Editing a minibinder against a transglycosylase SLT domain-containing protein

The target is a transglycosylase SLT domain-containing protein from Gammaproteobacteria.

Target sequence: MYSVALAESASGRGNGSISPWPWTLRVPGLPFYAKSEDQAKAKLAEFQQQYGRAIDVGFMQVSIRWNGHRVSSPADLLDPETNVMVGAEVLSEAIQSSPNDLELGVGRYHAWEDEIRARNYGSRVLAIYRNLRDL

Starting binder sequence: MSPQEKLSRAFQRLQSAPLDDPEGQRRAADEIKRIIRENGDSGQVRAFVLSLEIYKRALEAYERRQ

A model of the two together, with the target as the first chain:
Amino acid sequence: MYSVALAESASGRGNGSISPWPWTLRVPGLPFYAKSEDQAKAKLAEFQQQYGRAIDVGFMQVSIRWNGHRVSSPADLLDPETNVMVGAEVLSEAIQSSPNDLELGVGRYHAWEDEIRARNYGSRVLAIYRNLRDL
Amino acid sequence: MSPQEKLSRAFQRLQSAPLDDPEGQRRAADEIKRIIRENGDSGQVRAFVLSLEIYKRALEAYERRQ
Repeated sequence: MYSVALAESASGRGNGSISPWPWTLRVPGLPFYAKSEDQAKAKLAEFQQQYGRAIDVGFMQVSIRWNGHRVSSPADLLDPETNVMVGAEVLSEAIQSSPNDLELGVGRYHAWEDEIRARNYGSRVLAIYRNLRDL
Repeated sequence: MSPQEKLSRAFQRLQSAPLDDPEGQRRAADEIKRIIRENGDSGQVRAFVLSLEIYKRALEAYERRQ
């Protein structure tokens, strides 16, 4: 259990826009790291009953609430290729919403409505990217 | 620990490194890179690398347009 991750997921939109675990599910205050796609599907169904659409899914922590309309079923986001493609689409839209302020644009992936939180998330994500770009 | 658990812990350290501490960020990033190098056959590690590539491409496209 990652205590920092729990604190950062209070918004229900995820933690830093990237998860190193393909079957990560996040609900307000609680991450779940499934060991398989099948386990993730079962837990997703459970979380949908308990939390509705307030669920972030997969590598890019795609919000079902805000972005579930981009797929036929929320479970589609557990497929790694689909998750990354949808996440990239959302990220591109967020960046384009703020063409002169990259920190705000990137941060809107997490906190569209709160500019201070968006900038904080964007600064963190950009720092992560810059340190990992030469992979 | 599994490769994914090692990666998750190392990623959390990078996420938590102060923005004004570039050496701490570099140390955390170096650990992530080592784990990826040592576990290149892990499907979970490969999927994480693909997600990072998406961020790189989006940010590079943005930078080219500025």

All structures and outcomes here come from computational prediction, not from an assay.

Problem 1. How does the starting design respond to F48Y+K56M? Solution. It becomes a poorer predicted binder. In binder helix 3, the more polar Y48 keeps target P20 but loses I18. Binder M56 keeps target Y129 and gains L132, but gives up packing and a backbone hydrogen bond with R133. Either edit could be responsible.

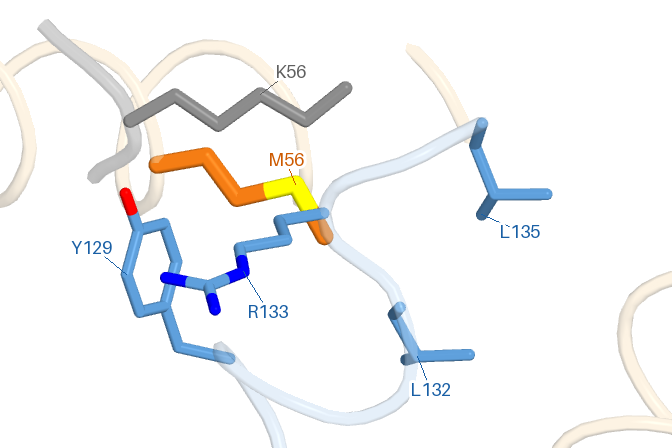
K56M near target Y129, L132 and R133, with the old side chain gray, the new one orange and target residues blue. Only one of the repeated predictions is pictured each time, with dashes for its possible hydrogen bonds; the text goes by what most predictions agree on, which may be fewer bonds.

Problem 2. What does S8N+F48G+L59Y do to the starting design? Solution. This candidate is a poorer predicted binder. G48 lacks the ring that lay against target I18 and P20, and glycine may also destabilize helix 3. Binder Y59 keeps target Y129 and hydrogen-bonds to R133, but loses L102 and L126. Binder position 8 stays peripheral. Lost hydrophobic packing is a plausible cause.

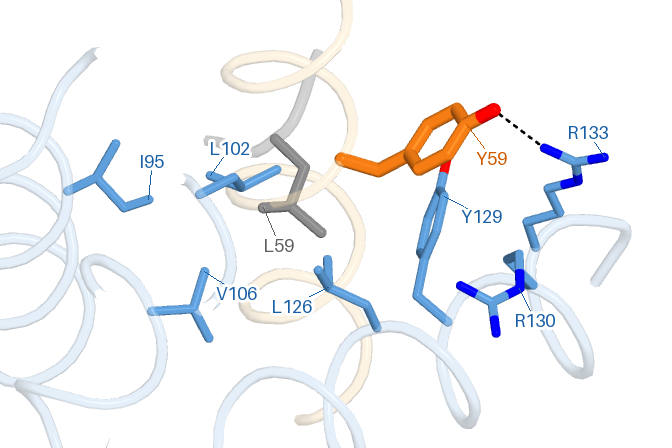
L59Y among target L102, L126, Y129 and R133.

Problem 3. What follows from Q4E+Q15E in helix 1? Solution. Predicted binding is about the same, so the starting design stays. Binder E4 loses contact with target W21 and a hydrogen bond to the P20 backbone. Binder E15 keeps its backbone hydrogen bond to target R124 and adds contact with I128, perhaps offsetting those losses.

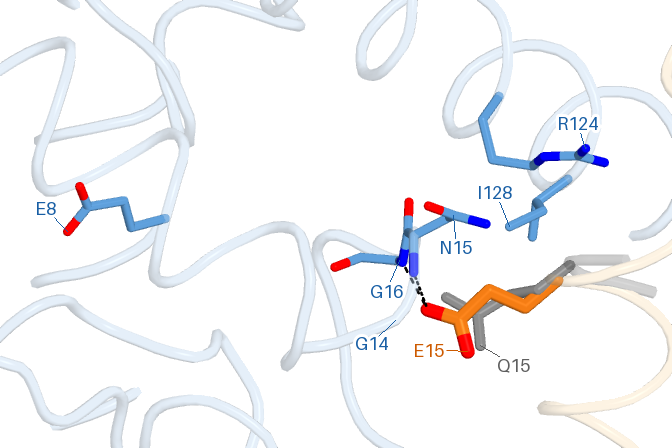
Q15E beside target R124 and I128.

Problem 4. How does L7S+K33M+K56M fare? Solution. It is a far poorer predicted binder than the start, with no reliable placement on the target. Originally, binder L7 touches target P20, and binder K56 meets target Y129 and R133. K33, in binder helix 2, lies along target L132 and L135, hydrogen-bonds to the N131 backbone and forms a salt bridge with D134. Methionine cannot supply that bridge, though the three effects cannot be separated.

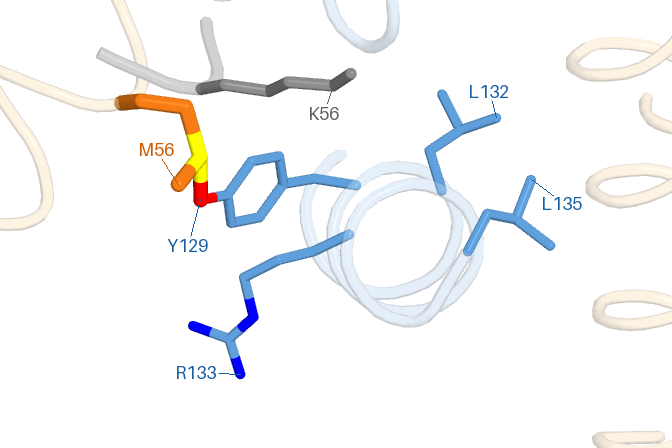
K56M with target Y129, L132, R133 and L135.

Problem 5. What is the effect of A47M+E63K+R65H in helix 3? Solution. The candidate is a comparable predicted binder and is not kept. Binder M47 reaches target P80 as well as F59, but binder K63 puts a positive charge near target R133. Binder H65 loses a marginal contact with target Q96. Extra packing and repulsion may cancel.

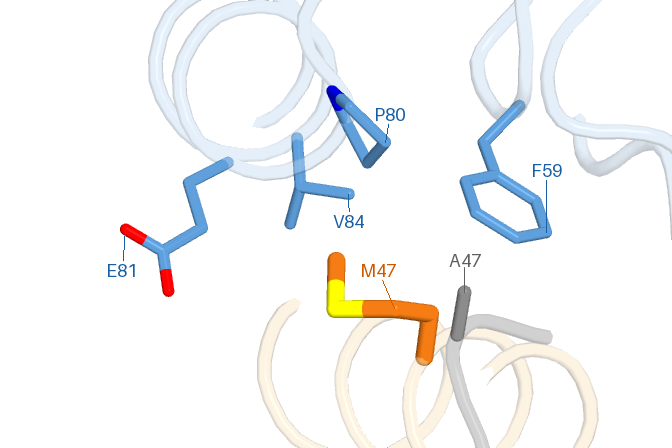
A47M near target F59, P80 and V84.

Problem 6. How does A17E+A29T compare with the start? Solution. The result is a far poorer predicted binder, too uncertainly placed to assign contacts. Beforehand, binder loop residue A17 hydrogen-bonds through its backbone to target R124, and A29 in helix 2 sits against target N131. Branched threonine may fit that spot badly, although A17E could also contribute.

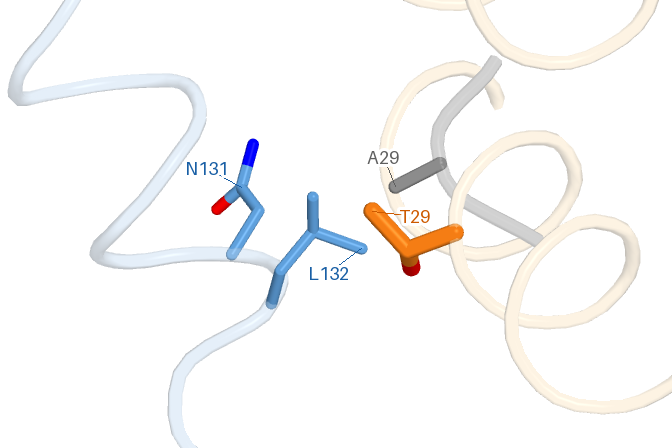
A29T next to target N131 and L132.

Problem 7. What happens with S51V+Y55L in helix 3? Solution. Predicted binding hardly changes, and the start remains the best design so far. Binder V51 rests against target F59 and V84, which serine only grazed. Binder L55 keeps target V125 and gains Y129, but loses tyrosine's hydrogen bond to S17 and packing with I18, M60 and L91. The new nonpolar contacts may compensate.

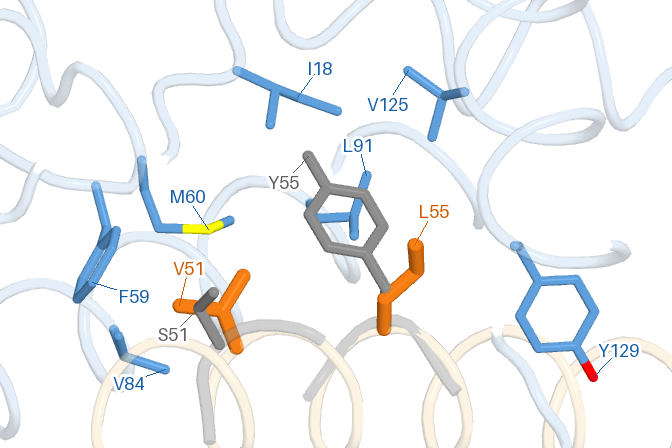
S51V+Y55L among target F59, V84, V125 and Y129.

Problem 8. What happens with Y55L+A58I? Solution. This is a better predicted binder, and both edits carry forward. Binder L55 only skims the hydrophobic target patch that tyrosine occupied, while binder position 58, a turn along helix 3, shifts from target L91 to A88. Comparison with candidate 7 points toward A58I, whose larger nonpolar side chain may suit this surface, but it is never tested without Y55L.

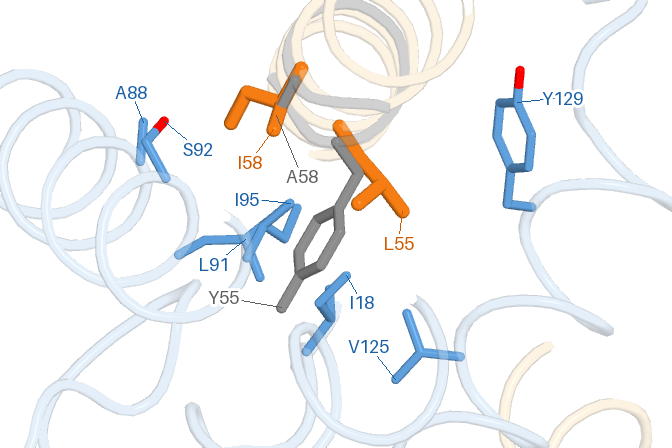
Y55L+A58I among target I18, A88, L91 and V125.

Problem 9. How does A17S+L19P+E60I affect the best design so far? Solution. It gives a poorer predicted binder. In the binder loop, S17 loses the backbone hydrogen bond to target R124, and P19 loses leucine's contacts with target S123 and R124. Proline's constrained backbone may reshape the loop. Binder I60 gives up only a faint contact with target Y129.

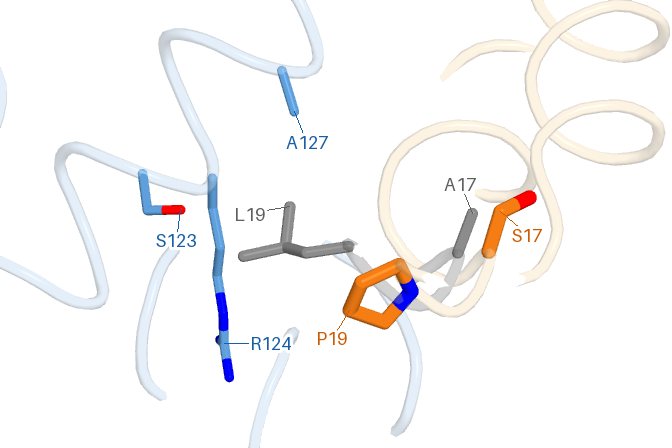
A17S+L19P beside target S123, R124 and A127.

Problem 10. What does S8A+A29L do? Solution. A far poorer predicted binder results, with no dependable bound arrangement. Binder S8 only brushed target P20, whereas binder A29 lay directly against target N131. As in candidate 6, crowding at position 29 is a reasonable inference.

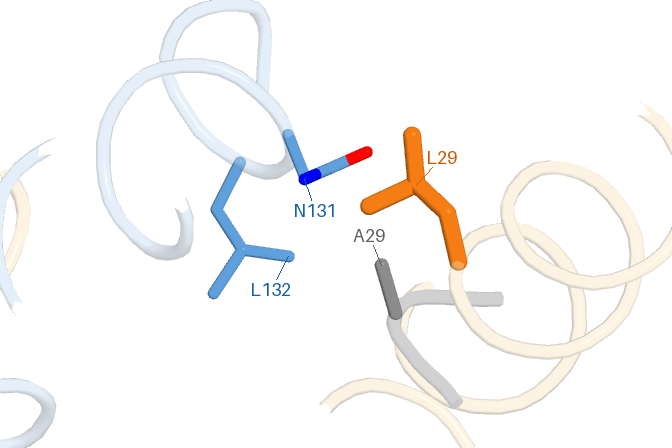
A29L next to target N131 and L132.

Problem 11. Where does R26W+A47G leave the design? Solution. The candidate is a poorer predicted binder. Before and after, binder position 26 only grazes target N131, and position 47 only grazes target F59, so these contacts do not explain the decline. Glycine's low helix propensity is one possibility.

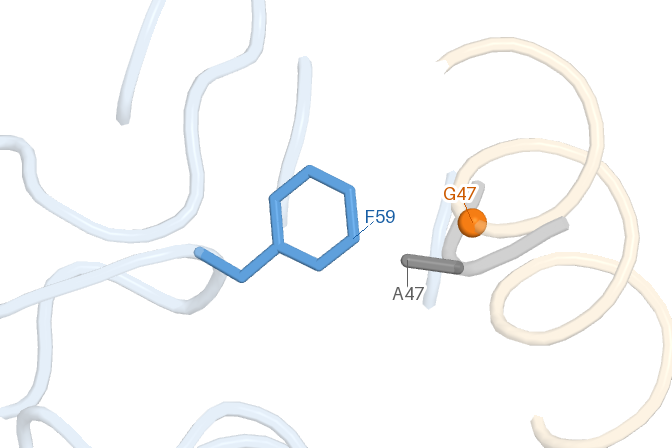
A47G beside target F59.

Problem 12. What comes of L7M+I36V? Solution. It is a similar predicted binder, and neither edit is kept. M7, in binder helix 1, makes light contact with target P20, where leucine by now has no steady partner. V36, in helix 2, preserves isoleucine's contact with target L135, consistent with a conservative hydrophobic swap.

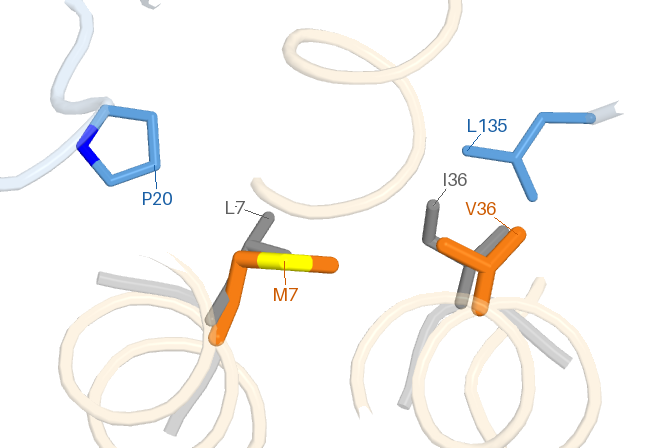
L7M+I36V with target P20 and L135.

Problem 13. How does S51M+I54V+K56R in helix 3 fare? Solution. It makes a better predicted binder, which becomes the best design so far. Serine at binder position 51 contacted target F59, and the longer, nonpolar methionine reaches I18 and V84 too. Binder V54 keeps target V84. Binder R56 stays against target Y129 and R133 but loses the backbone hydrogen bond. Elsewhere, binder Y62 gains a hydrogen bond to target Q96. Fuller hydrophobic packing may explain the gain, but no edit is isolated.

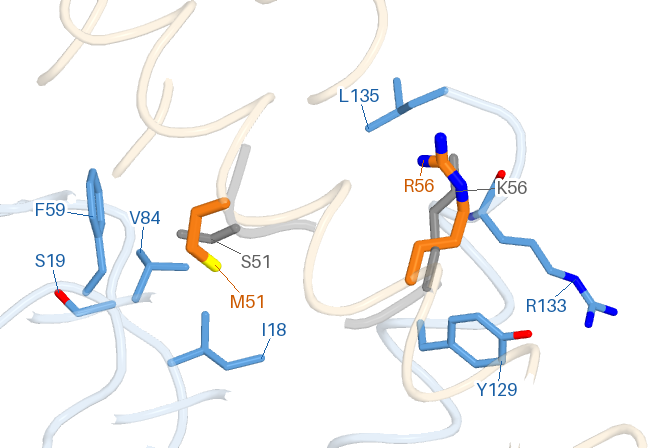
S51M+K56R among target I18, F59, V84, Y129 and R133.

Problem 14. What is the result of adding A29L+Y62R? Solution. The design becomes a far poorer predicted binder and cannot be placed with confidence. Y62R removes a helix 3 ring that lay against target I95 and Q96 and hydrogen-bonded to the latter. A29L again enlarges the side chain facing target N131. Lost packing, crowding or both could be at work.

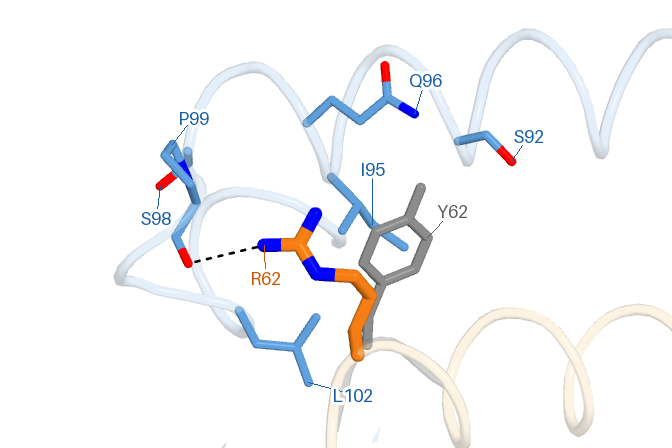
Y62R near target I95, Q96, P99 and L102.

Problem 15. How does S16R+L50N compare with the best design so far? Solution. It is a better predicted binder, and both edits are kept. R16, in binder helix 1, brushes target Y2 as well as R124, which serine already grazed. Position 50, in helix 3, has no steady target contact as leucine or asparagine. Such sparse contacts leave the gain unexplained.

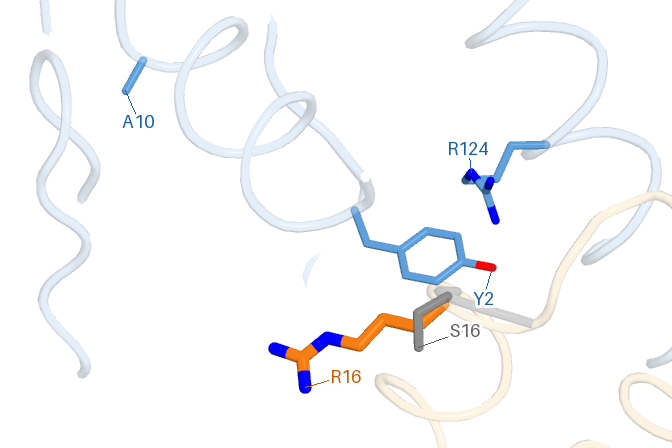
S16R near target Y2, A10 and R124.

Problem 16. What does A17Y+R56W do? Solution. This candidate is a poorer predicted binder. Binder Y17 keeps the backbone hydrogen bond to target R124. Binder W56 retains target Y129 and R133, adds I128 and L132, and hydrogen-bonds to the L132 backbone. However, binder E60 and E63 both lose contact with target Y129, so the bulky ring may gain its contacts at its neighbors' expense. A17Y may share the blame.

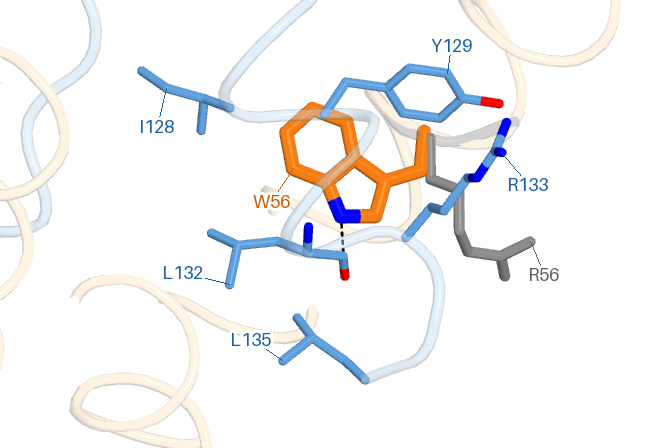
R56W among target I128, Y129, L132 and R133.

The best design overall is candidate 15, a far better predicted binder than the start, with a confidently modelled interface. It carries S16R+L50N+S51M+I54V+Y55L+K56R+A58I.

Final binder sequence: MSPQEKLSRAFQRLQRAPLDDPEGQRRAADEIKRIIRENGDSGQVRAFVNMLEVLRRILEAYERRQ

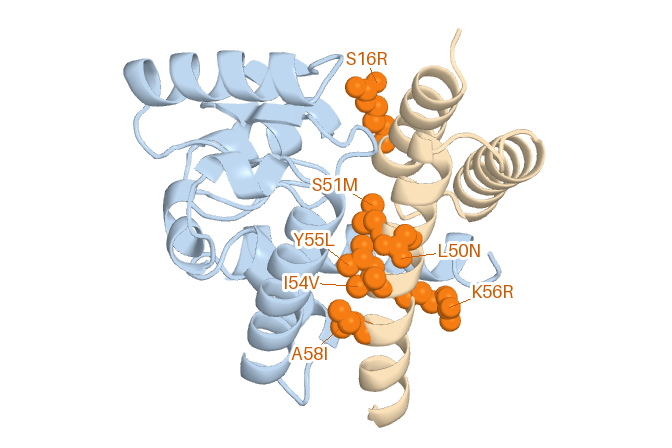
The final complex, with the target pale blue, the binder pale orange and side chains that differ from the start as orange spheres.

The predictions favor a hydrophobic face on binder helix 3, where F48, M51, V54, L55 and I58 cover target I18, P20, F59, M60, V84 and A88. Further along, binder L59 meets target Y129, the aromatic Y62 meets target I95 and Q96, and the acidic E63 forms salt bridges with target R130 and R133. Candidates with lysine or arginine at position 56 are favored over those with methionine or tryptophan.

On the other helices, the favored design uses nonpolar F11, L14, I32 and I36 to cover target I128, L132 and L135, while binder K33 pairs with target D134. Its loop holds target R124 through the A17 backbone and the L19 side chain. The predictions argue most consistently against enlarging binder A29, and also against glycine at 47 or 48, proline at 19 and removing the charge at 33. Each of these cautions is an inference from edits made in combination.